The target was a Cro/CI family transcriptional regulator from Betaproteobacteria.

Target sequence: MVRSHLVELMRRHYLKATELARLANVNRSTVAALTRDRATRVDLSALERICTVLGCGLGDLLEIVPDEPRQNDNPPTARAT

Starting antibody Fv, each chain numbered sequentially: VH: EVQLVESGGVVVQPGGSLRLSCAASGFTISDYEMSWVRQAPGKGLEWVSLITALEDNKYYADSVKGRFTISRDNSKNSLYLQMSSLRAEDTALYYCASRQFRVSGGIYIYTYVWGKGTTVTVSS VL: DIQMTQSPSSLSASVGDRVTITCQASQVISDFLNWYQQKPGKAPKLLIYDATKLQTGVPSRFSGSGSGTDFTFTISSLQPEDIATYYCQQFYDLPLTFGPGTKVDIK

All structures and effects on binding were computed rather than measured, and may be mistaken.

## Variant 1

Changing VH glutamate 55 to lysine and VL phenylalanine 91 to valine was predicted to be harmful. In CDR-H2, Lys55 removed a like-charge pairing with target Glu19 but sacrificed a salt bridge to Arg22. In CDR-L3, Val91 lost the backbone hydrogen bond to target Tyr14, and the pose shifted. The starting design remained the reference.

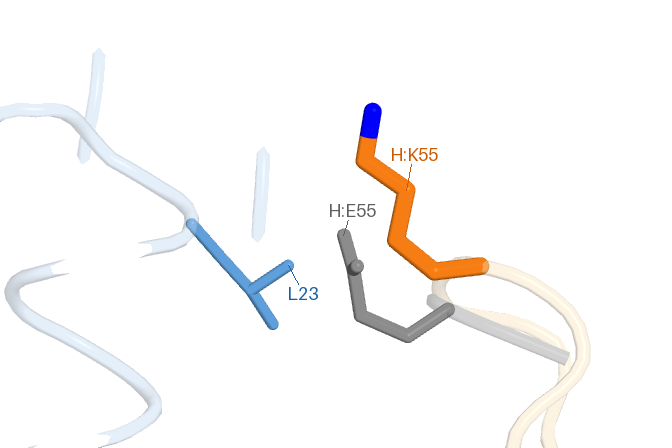
VH glutamate 55 (gray, overlaid on the new pose) to lysine (orange), with target Leu23 (blue). These views use one predicted model apiece and draw its polar contacts as dashes; the text counts only contacts that most of the models share.

## Variant 2

VH glutamate 55 to histidine, VL phenylalanine 32 to glutamine and VL aspartate 93 to glutamine together ranked lower. In a shifted pose, His55 bonded to the backbone of target Val53, and VH Asn57 lost its hydrogen bond to target Glu19. Gln32 in CDR-L1 bonded to target Arg11 but lacked the ring's packing against Arg12.

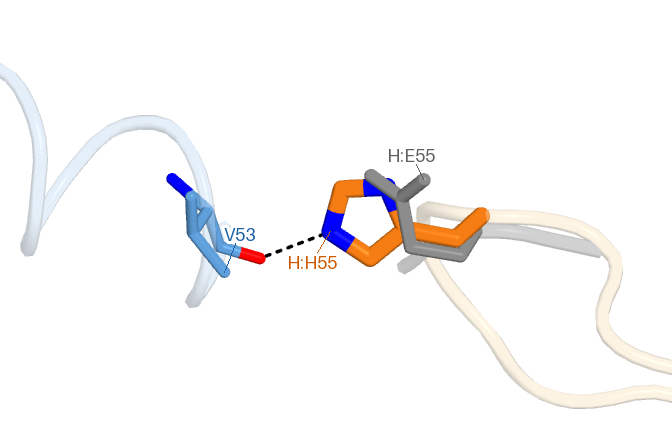
VH glutamate 55 to histidine in the new pose, with target Val53.

## Variant 3

VH phenylalanine 101 to histidine with VL aspartate 50 to tryptophan was expected to reduce affinity sharply. No reliable pose emerged. Phe101 in CDR-H3 had covered target Leu9, Arg12 and His13, while Asp50 in CDR-L2 had formed a salt bridge with that arginine. Disturbing both its cover and its countercharge was plausibly costly.

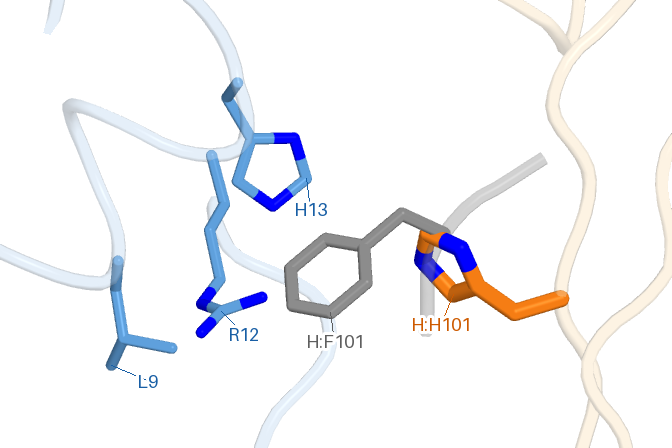
VH phenylalanine 101 to histidine, overlaid on the reference pose, with target Leu9, Arg12 and His13.

## Variant 4

Replacements of VH threonine 52 to lysine and VL tyrosine 92 to glutamate ranked far lower. The complex could not be modelled with confidence. Thr52 had rested against target Tyr14 and Tyr92 against target Arg11, so charged side chains may have fitted these packing sites poorly.

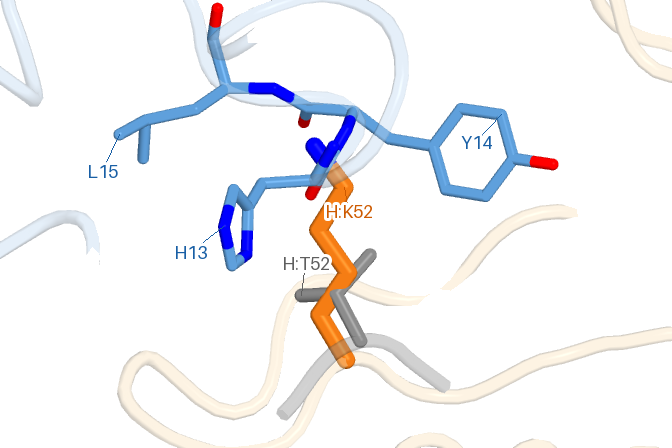
VH threonine 52 to lysine, overlaid on the reference pose, with target His13, Tyr14 and Leu15.

## Variant 5

VH glycine 106 to leucine, VL phenylalanine 32 to tryptophan and VL tyrosine 92 to tryptophan were together expected to enhance affinity. Leu106 in CDR-H3 kept the backbone hydrogen bond to target Asp60 and added packing against His5, Asp60 and Glu63, where glycine had offered no side chain. Neighboring VH Gly105 also bonded to Asp60. Trp32 reached target Glu8, while Trp92 preserved the contacts with target Arg11. Despite losses elsewhere, including VL Asp31's salt bridge to target Arg12, this became the reference.

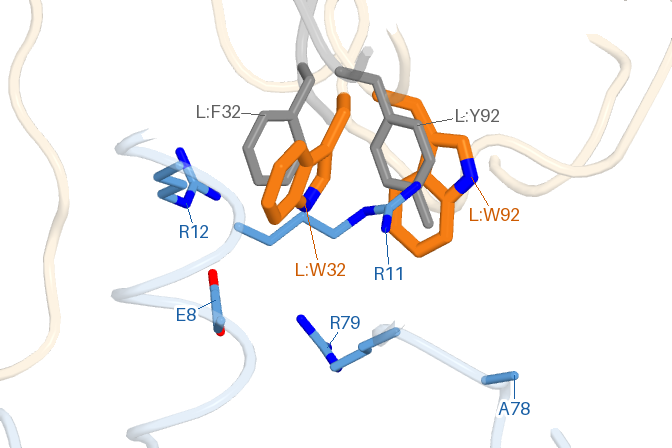
VL phenylalanine 32 and tyrosine 92 to tryptophan, with target Glu8, Arg11 and Arg12.

## Variant 6

Combining VH glutamate 55 to glutamine, VH arginine 99 to methionine and VL aspartate 93 to glutamine was predicted to be very harmful. Gln55 gave up the salt bridge to target Arg22, and Met99 could not reproduce arginine's hydrogen bond to the target Arg12 backbone. VL Phe91 also lost its bond to target Tyr14, while VL position 93 stayed peripheral.

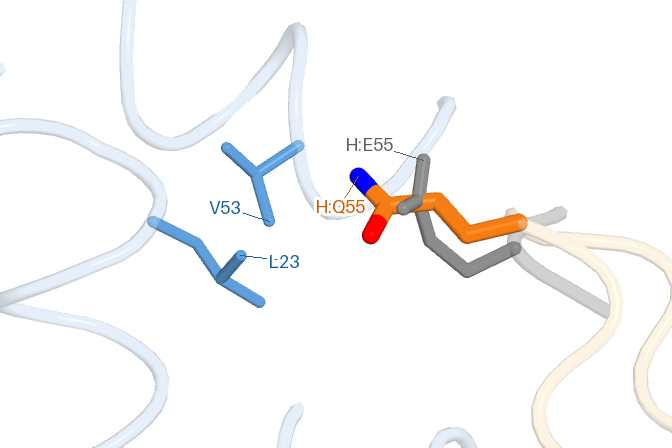
VH glutamate 55 to glutamine in the new pose, with target Leu23 and Val53.

## Variant 7

With VH asparagine 57 to proline and VL phenylalanine 91 to isoleucine, the design ranked lower. Their respective hydrogen bonds to target Glu19 and Tyr14 disappeared, and new Tyr14 contacts elsewhere apparently did not compensate. As in variant 1, the Phe91 ring may have been needed to position its own backbone.

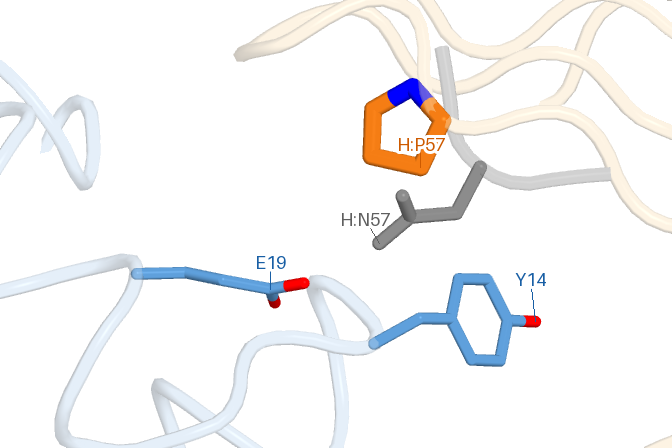
VH asparagine 57 to proline, with target Tyr14 and Glu19.

## Variant 8

VH glutamate 55 to asparagine, VH tyrosine 110 to tryptophan and VL tryptophan 92 to valine were expected to reduce affinity greatly. The old residues had engaged target Arg22, Arg12 and Arg11, respectively. An uncertain pose left it unclear which replacement mattered most.

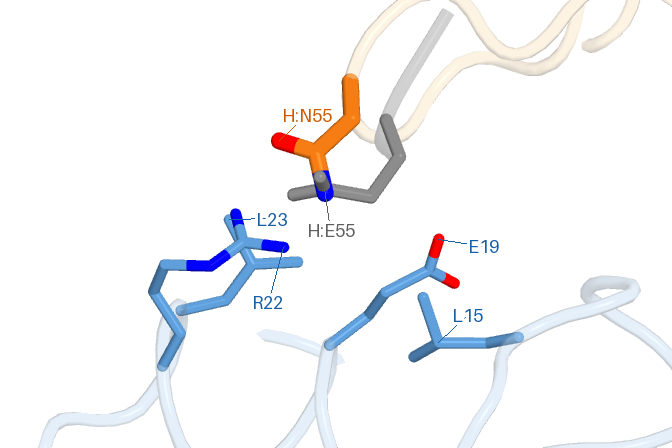
VH glutamate 55 to asparagine, overlaid on the reference pose, with target Glu19 and Arg22.

## Variant 9

Reverting VL tryptophan 32 to phenylalanine and VL tryptophan 92 to tyrosine was predicted to be harmless, ranking about level. The smaller rings retained the contacts with target Arg11 and Arg12, losing only Glu8. Since VH Leu106 was now the sole difference from the start, it probably explained variant 5's gain. The reference kept both tryptophans.

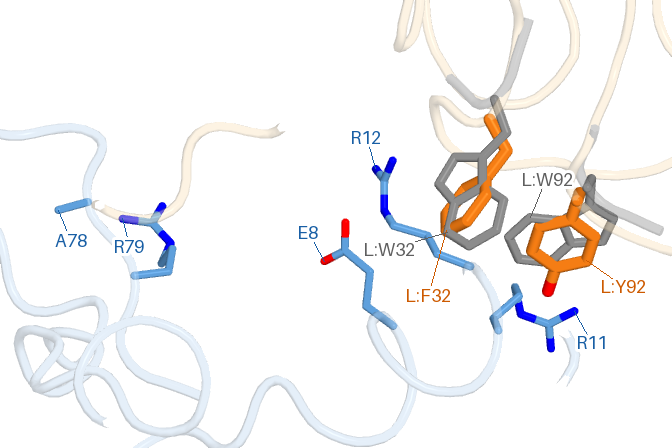
VL tryptophan 32 to phenylalanine and tryptophan 92 to tyrosine, with target Glu8, Arg11 and Arg12.

## Variant 10

Pairing VH glutamate 55 to phenylalanine with VH arginine 99 to asparagine ranked far lower. No dependable pose was found. As in variant 6, the side chains that had bonded to target Arg22 and the Arg12 backbone were removed together, so their effects could not be separated.

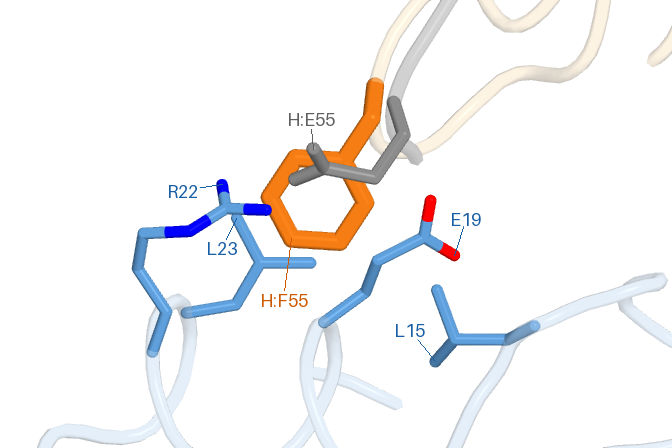
VH glutamate 55 to phenylalanine, overlaid on the reference pose, with target Glu19 and Arg22.

## Variant 11

VH phenylalanine 101 to leucine plus VL leucine 94 to methionine was predicted to be helpful. Leu101 still lay against target Arg12 and His13, and Met94 in CDR-L3 against target Tyr14. These flexible nonpolar side chains may have fitted better, although the contacts did not explain the gain. Both entered the reference.

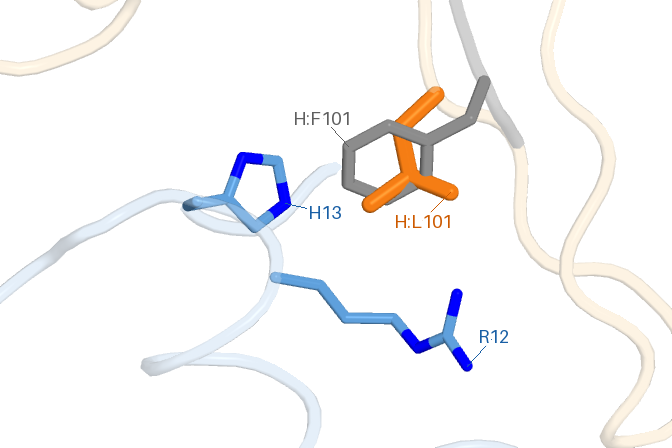
VH phenylalanine 101 to leucine, with target Arg12 and His13.

## Variant 12

For VH glutamate 55 to tyrosine, VH tyrosine 108 to leucine and VL methionine 94 to threonine, a large drop in affinity was expected. The antibody could not be placed reliably. Tyr108 in CDR-H3 had spanned target Glu8, Leu9 and Arg12, and Met94 had met target Tyr14. Smaller residues may have left gaps there.

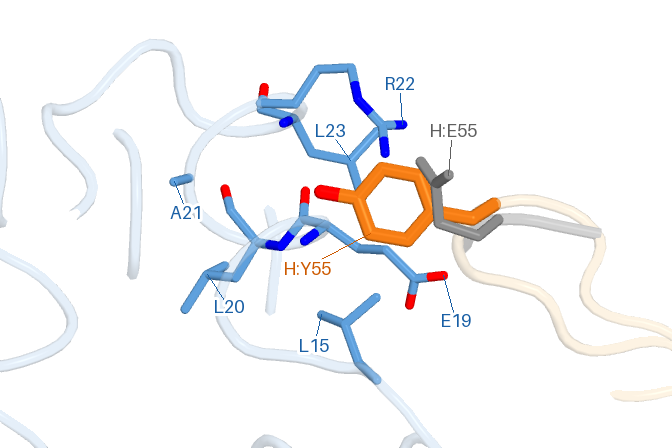
VH glutamate 55 to tyrosine, overlaid on the reference pose, with target Leu15, Glu19, Arg22 and Leu23.

## Variant 13

The VH replacements glutamate 33 to tryptophan, asparagine 57 to histidine and tyrosine 108 to arginine ranked much lower. Without a trustworthy pose, explanations were tentative: Arg108 might have repelled target Arg12, or Trp33 in CDR-H1 might have crowded target Tyr14.

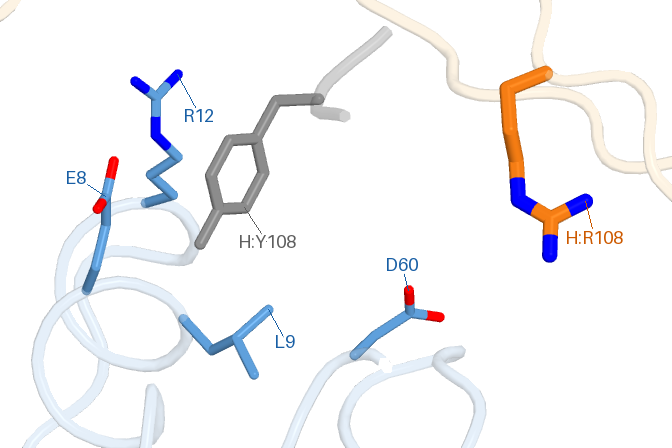
VH tyrosine 108 to arginine, overlaid on the reference pose, with target Glu8, Leu9, Arg12 and Asp60.

## Variant 14

VH threonine 52 to valine with VH leucine 106 to tyrosine was predicted to be strongly harmful. Val52 still touched target Tyr14. Tyr106 gained hydrogen bonds to the backbones of target Gly59 and Leu62 but lost its own backbone bond to Asp60, while VH Leu54 parted from target His13 and Leu15. The new contacts may have displaced more valuable ones.

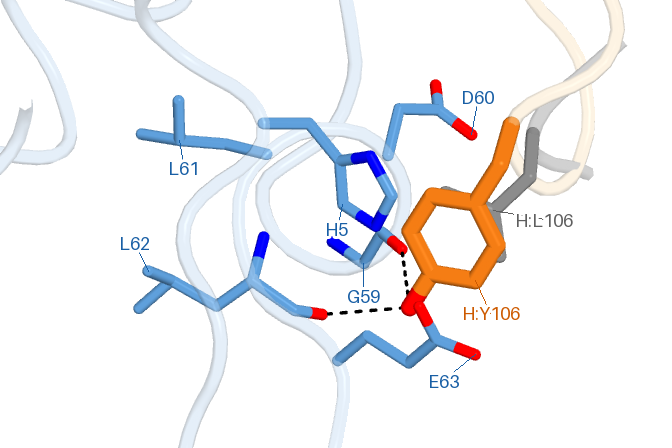
VH leucine 106 to tyrosine, with target His5, Gly59, Asp60, Leu62 and Glu63.

## Variant 15

A variant carrying VH threonine 52 to phenylalanine, VH asparagine 57 to lysine and VL tryptophan 32 to glycine ranked far lower. Its pose was unresolved. Phe52 may have been too bulky beside target Tyr14, and glycine removed the ring that had covered target Arg11 and Arg12.

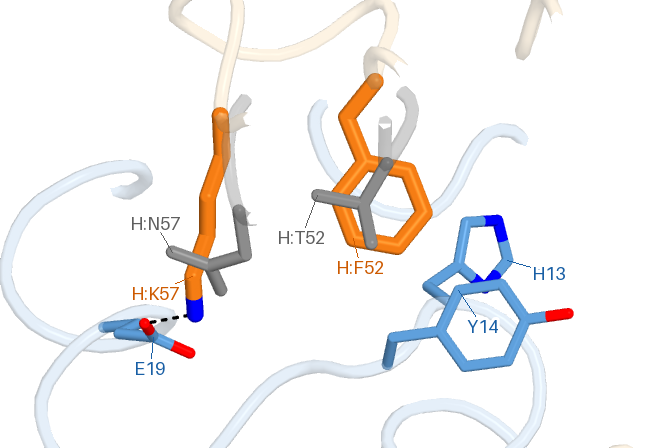
VH threonine 52 to phenylalanine and asparagine 57 to lysine, with target His13, Tyr14 and Glu19.

## Variant 16

VH glutamate 55 to alanine and VL aspartate 31 to threonine were expected to enhance affinity. Ala55 touched target Glu19 without bringing a like charge, while Thr31, like the aspartate, only grazed target Arg12. The salt bridge to target Arg22 thus appeared dispensable. A small neutral residue may have relieved repulsion, but VH position 55 was never changed alone. Both replacements were kept.

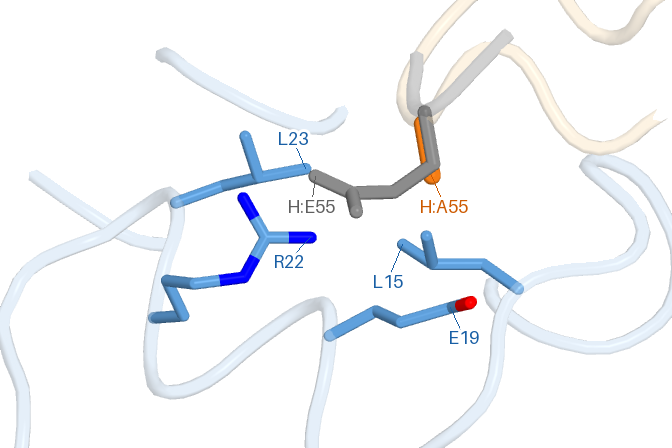
VH glutamate 55 to alanine, with target Leu15, Glu19, Arg22 and Leu23.

## What the predictions favored

Variant 16 was the best overall and ranked far above the start. It carried VH Ala55, Leu101 and Leu106, with VL Thr31, Trp32, Trp92 and Met94.

Final sequence: VH: EVQLVESGGVVVQPGGSLRLSCAASGFTISDYEMSWVRQAPGKGLEWVSLITALADNKYYADSVKGRFTISRDNSKNSLYLQMSSLRAEDTALYYCASRQLRVSGLIYIYTYVWGKGTTVTVSS VL: DIQMTQSPSSLSASVGDRVTITCQASQVISTWLNWYQQKPGKAPKLLIYDATKLQTGVPSRFSGSGSGTDFTFTISSLQPEDIATYYCQQFWDMPLTFGPGTKVDIK

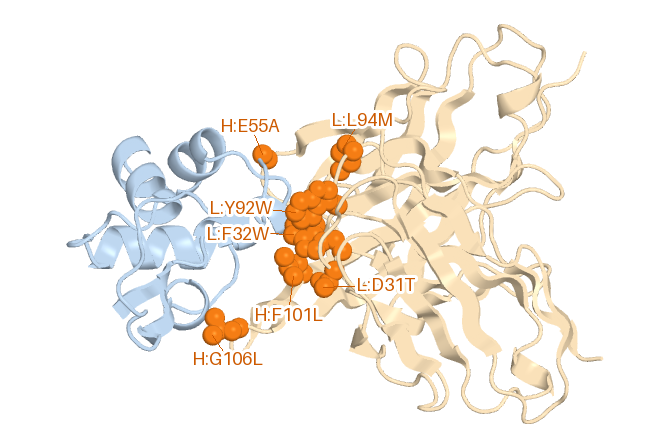
The final complex, with the target pale blue, the antibody pale orange and replaced side chains as orange spheres.

The predictions favored surrounding the target's helical Arg11 and Arg12 with aromatic residues at VL 32 and 92 and VH 108 and 110, plus the negative charge of VL Asp50 and the nonpolar VH Leu101. Tyr14, in the adjoining target loop, was held by packing from VH Glu33, VH Thr52 and VL Met94, and by hydrogen bonds from VH Arg99 and the VL Phe91 backbone. Near target Glu19, the preferred pair was small, neutral VH Ala55 and hydrogen-bonding VH Asn57. The best-supported single gain was VH Leu106, which added packing while preserving its backbone bond to target Asp60.

The predictions disfavored designs that enlarged VH Thr52 or Leu106, replaced VH Asn57, VH Arg99 or VL Asp50, or removed the rings at VH 108 or VL 32, 91 and 92. Each of those replacements came with others, so the blame on any single position remained uncertain.